# Minibinder mutations against a DUF1854 domain-containing protein

The binder covers a surface of strands and loops on a DUF1854 domain-containing protein from Planctomycetaceae, where aromatic side chains and prolines lie among polar and charged residues. All structures and outcomes here come from modelling, and none has been checked by experiment.

Target: MEATIPGFKTIDLPWHELELWVDPFGRLLAAWPGKPPVIVEPVRSFPWSSPANHIALVDEKGLEWGLIPCLDLLQTGPRQMILNALEQRDFVPEILRIVKTEPNSPPCHWTVETNAGVTDFEVISLDDVRRLDSDSVLISDSQGLRYRVSDHQRLDTTSRAVLDRYL

Starting design, 89 residues: GLEKIVEKVKKKSNLPPNFQLSKAVKLLFQAVKDGDIDLDIDEMADSAFELAKIFGVEGLDKEKMELVMEIYMDQNYPDLRRRFRRRRR

Mutations are always in the binder, and each trial builds on the running best, initially the starting design.

Trial 1. F19L changes a helix 2 phenylalanine that packs against target F91, P93, L145 and Y147. In terms of predicted binding, F19L is a step backward from the running best. The variant has no reliable pose. Leucine is smaller and lacks the flat ring, so it probably fills this hydrophobic patch less well.

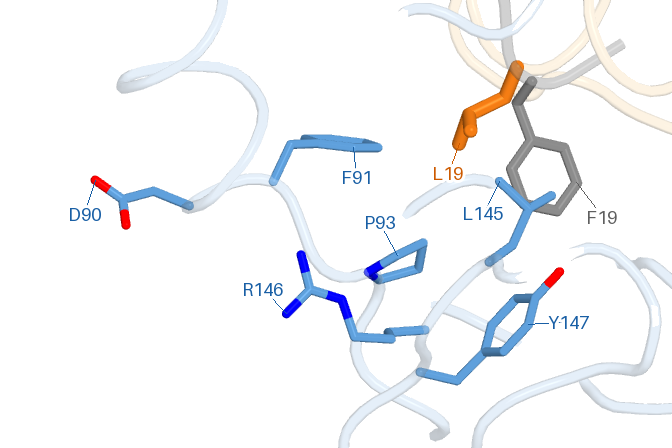
F19L near target F91, P93, L145 and Y147, with the old side chain gray, the new one orange and target residues blue. Only one of the repeated predictions is pictured each time, with dashes for its possible hydrogen bonds; a bond that most other predictions lack is treated as absent in the text.

Trial 2. K12N, L39I and V68T come together. Binder K12 grazes target V118, binder L39 makes no lasting contact, and binder V68, in helix 4, rests on target D23, P24 and L29. The variant's predicted affinity sinks below the running best. Its placement is uncertain, and the loss cannot be assigned to any one mutation.

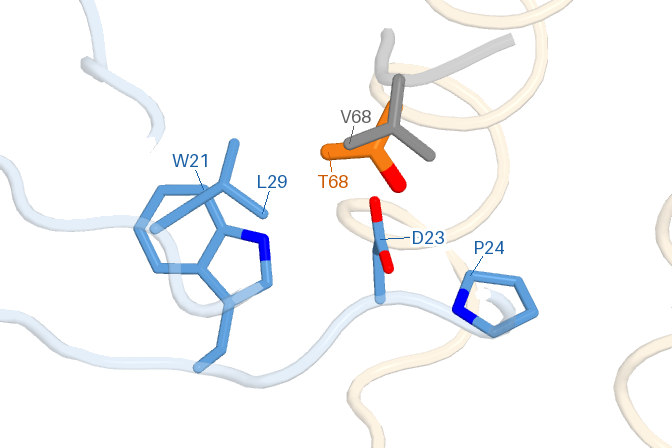
V68T with target W21, D23, P24 and L29.

Trial 3. V68S alone puts a small polar side chain in place of the valine on target D23, P24 and L29. The model flags V68S as probably indistinguishable from the running best. Serine hydrogen-bonds to target W21 and still packs on D23, so the new bond may offset the lost hydrophobic contact. The valine stays for now.

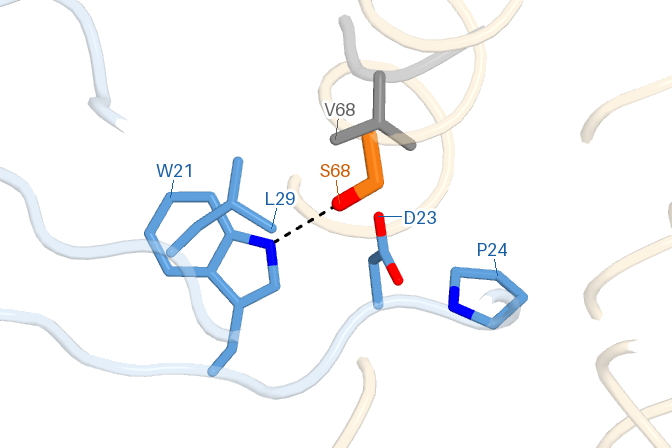
V68S with target W21, D23, P24 and L29.

Trial 4. F29M replaces a helix 2 ring that only brushes target F25. Modelled binding after F29M is worse than that of the running best. No dependable pose emerges. So light a contact hardly explains the loss, though the ring may support the binder's own fold.

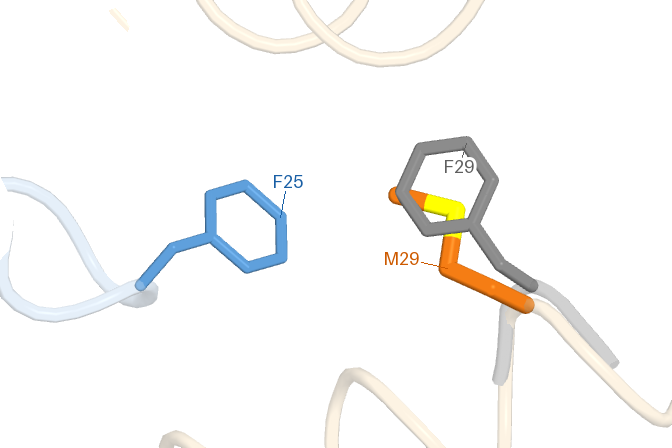
F29M beside target F25, with the variant laid onto the earlier pose.

Trial 5. Y72M changes the helix 4 tyrosine lying against target F25. For binding, Y72M is a predicted step down from the running best. The model cannot place the variant with confidence. A slender, flexible methionine may offer the target's ring a less well-defined surface.

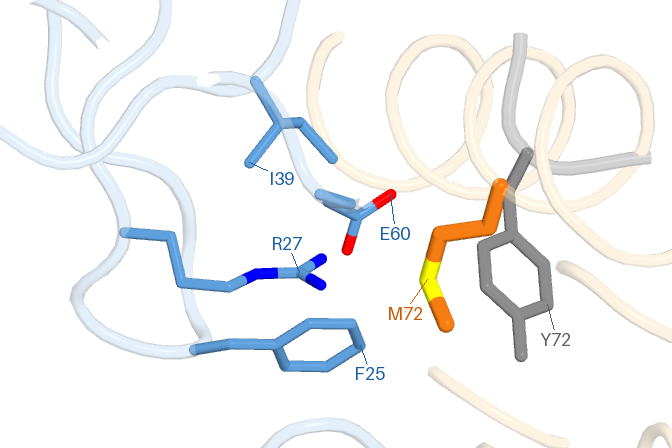
Y72M with target F25, R27, I39 and E60.

Trial 6. P16A removes a loop proline at the fringe of target D90 and A116. The variant's computed affinity falls below the running best. Its pose is unresolved. Proline restricts the backbone, so alanine may loosen the loop leading into helix 2.

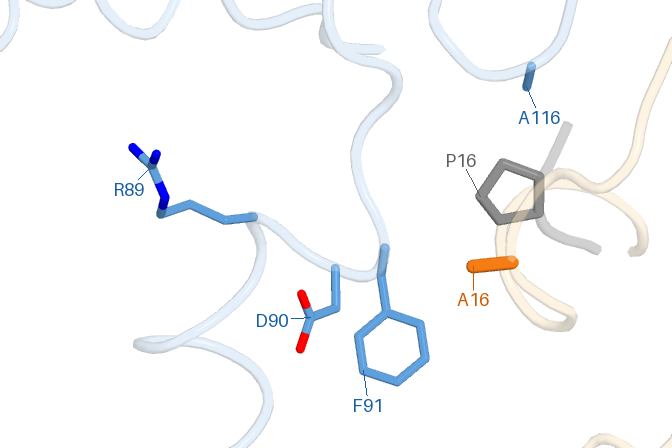
P16A with target R89, D90, F91 and A116.

Trial 7. S13P puts proline into the same loop, where serine just reaches target V118. S13P is flagged as probably looser than the running best in the model. There is no trustworthy pose to inspect. Proline removes a backbone NH and limits the loop's shapes, either of which could be unsuitable here.

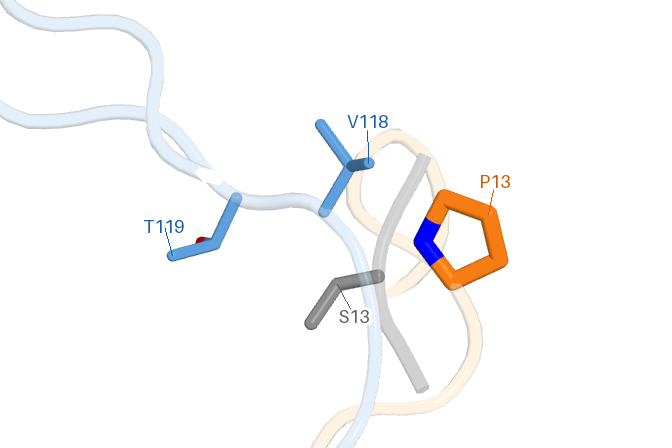
S13P near target V118 and T119, with the variant laid onto the earlier pose.

Trial 8. V25T, F29L and K64E are combined. Binder V25 sits on target P24 and F25, binder F29 skims target F25, and binder K64 lies against target W21. Predicted binding after these mutations is worse than that of the running best. The variant finds no convincing pose. Added polarity, a lost ring and a reversed charge are all possible causes, and this trial cannot separate them.

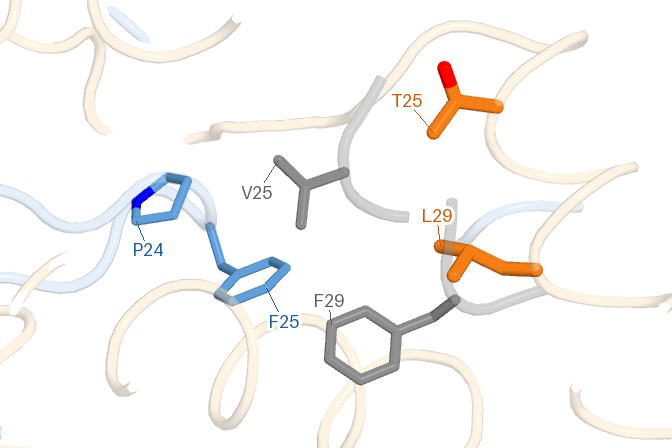
V25T and F29L near target P24 and F25, with the variant laid onto the earlier pose.

Trial 9. I71V shortens a helix 4 side chain in marginal contact with target R27 and I39. In terms of modelled binding, I71V loses ground to the running best. The pose is uncertain, and those faint contacts offer no clear explanation.

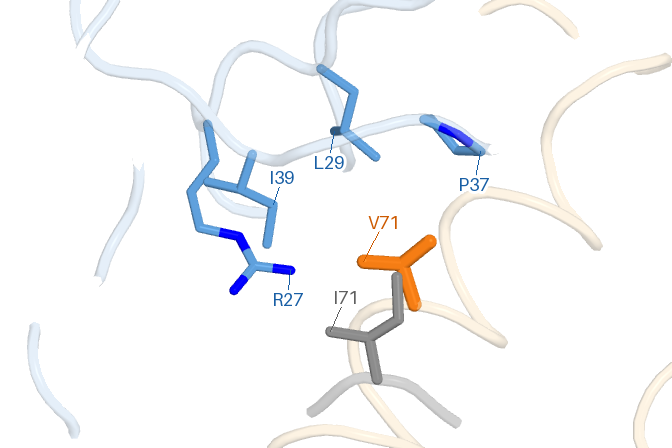
I71V with target R27, L29, P37 and I39.

Trial 10. N18R and E66A accompany V68S. Binder N18 packs on target F91, binder E66 has no stable contact, and binder V68 covers target D23, P24 and L29. The variant's predicted affinity rises above the running best, and all three mutations are carried forward. Binder R18 reaches target Q88, while A66 stays clear of the target. Binder S68 packs on target D23, hydrogen-bonds to W21 and forms a backbone hydrogen bond with R27. Elsewhere, binder K64 gains a salt bridge to target E19, although binder L15 and F19 lose some packing. V68S was about neutral alone, which suggests that the gain needs at least one of the other mutations.

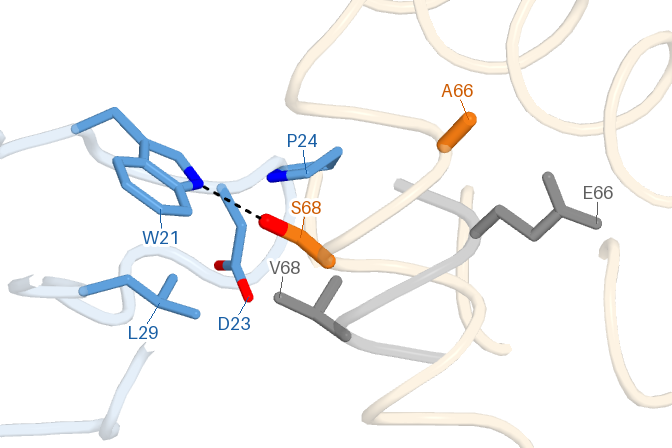
V68S and E66A with target W21, D23, P24 and L29.

Trial 11. Y72L replaces the tyrosine, which now rests on target F25 and R27. The model flags Y72L as probably tighter than the running best, and it is kept. Leucine packs on target P24 and F25, and binder F19 regains target P93 and Y147. A compact, branched side chain may fit this nonpolar loop better than either tyrosine or methionine, although methionine was tried in a different background.

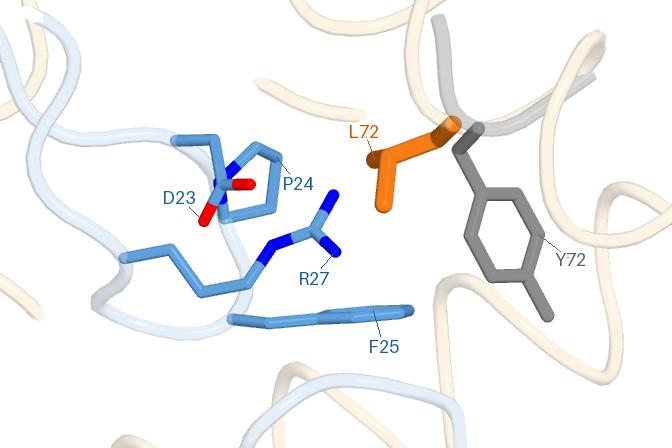
Y72L with target D23, P24, F25 and R27, with the old binder laid onto the new pose.

Trial 12. K64H changes the lysine that forms a salt bridge with target E19 and packs on W21. Computed binding after K64H is far worse than that of the running best. Histidine keeps the W21 contact but makes only a hydrogen bond to E19, and binder N14 loses its backbone hydrogen bond to target A116. Shorter and mostly uncharged, histidine is probably a poor partner for the glutamate.

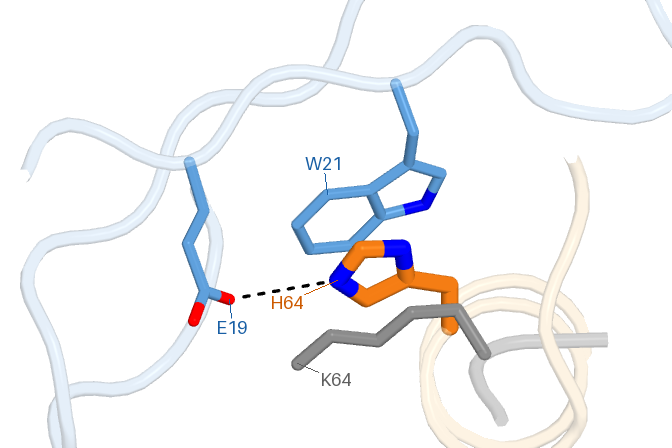
K64H with target E19 and W21.

Trial 13. P16L substitutes the loop proline, now in light contact with target P93 and A116. In terms of expected binding, P16L is a setback from the running best. Leucine packs on target A116, but binder N14 loses its backbone bond to that residue and binder R18 leaves target F25 and G26. Since alanine also fared worse, proline's backbone constraint seems more important than side-chain size.

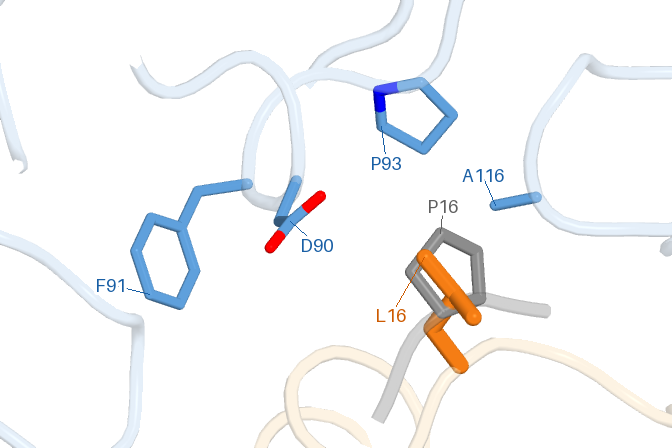
P16L with target D90, F91, P93 and A116.

Trial 14. K23L removes a helix 2 lysine that hydrogen-bonds to target T119 and the backbone of D120. The variant's predicted affinity climbs far above the running best, and K23L is carried forward. Leucine itself only grazes those residues. However, binder K12 gains a backbone hydrogen bond with target V118 and a salt bridge with D120, and binder S13 settles on target G117, while some helix 2 contacts with target P24 and F25 are lost. Removing the lysine may let the end of helix 1 and its loop approach the target strand.

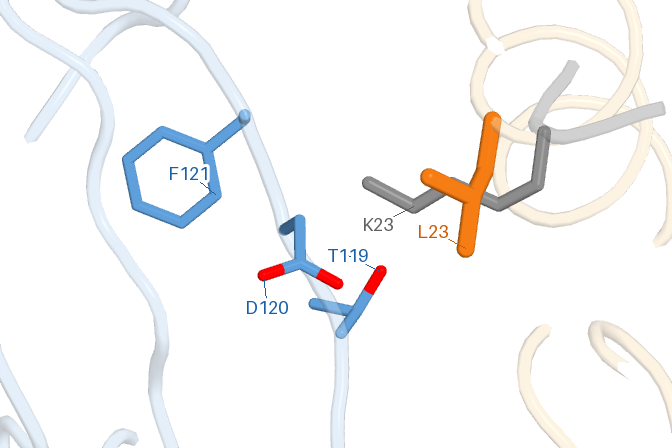
K23L with target T119, D120 and F121.

Trial 15. M65V changes a helix 4 methionine packed against target D23 and P24. M65V is flagged as far looser than the running best in the prediction. No reliable pose remains. Valine is shorter and less favorable in helices, so it may both miss the target loop and unsettle helix 4.

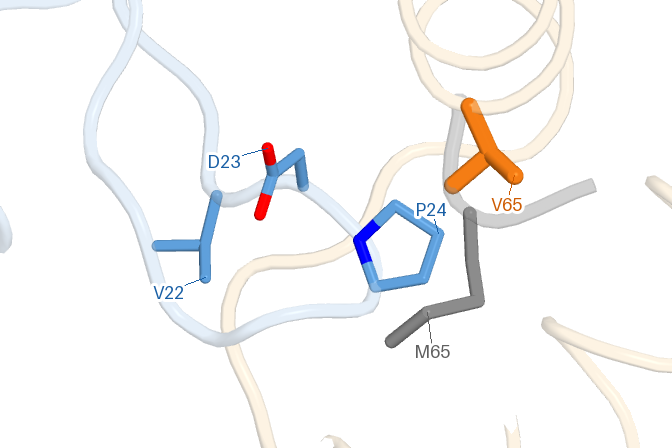
M65V with target V22, D23 and P24.

The overall best is the trial 14 design, carrying N18R, K23L, E66A, V68S and Y72L. It is predicted to bind far better than the start, and its interface is modelled with confidence.

Final design: GLEKIVEKVKKKSNLPPRFQLSLAVKLLFQAVKDGDIDLDIDEMADSAFELAKIFGVEGLDKEKMALSMEILMDQNYPDLRRRFRRRRR

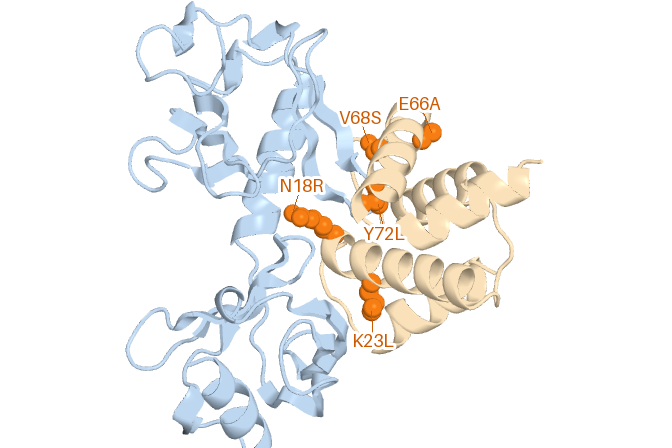
The final complex, with the target pale blue, the binder pale orange and side chains that differ from the start as orange spheres.

The predictions favor nonpolar cover for two target patches. Target F91, P93, L145 and Y147 suit an aromatic ring at binder position 19. The target loop around P24 and F25 suits a long methionine at binder 65 and a branched leucine at 72, with binder V25 and F29 alongside.

Around these patches, the favored design pairs binder K64 with target E19, binder K12 with target D120, and binder R18 with target E41, though only K64 was probed on its own. Binder S68 hydrogen-bonds to target W21 but brings no clear gain alone. Binder K12 and N14 make backbone hydrogen bonds to target V118 and A116, an arrangement that appears to benefit from proline at binder 16 and leucine rather than lysine at 23.

The predictions argue against shortening binder F19 or M65, putting histidine at 64, adding proline at 13 or removing it from 16. Light contact does not make a position safe to change, as F29M and I71V show. Nor is every hydrogen bond worth keeping, since giving up those of binder K23 accompanies a large predicted gain.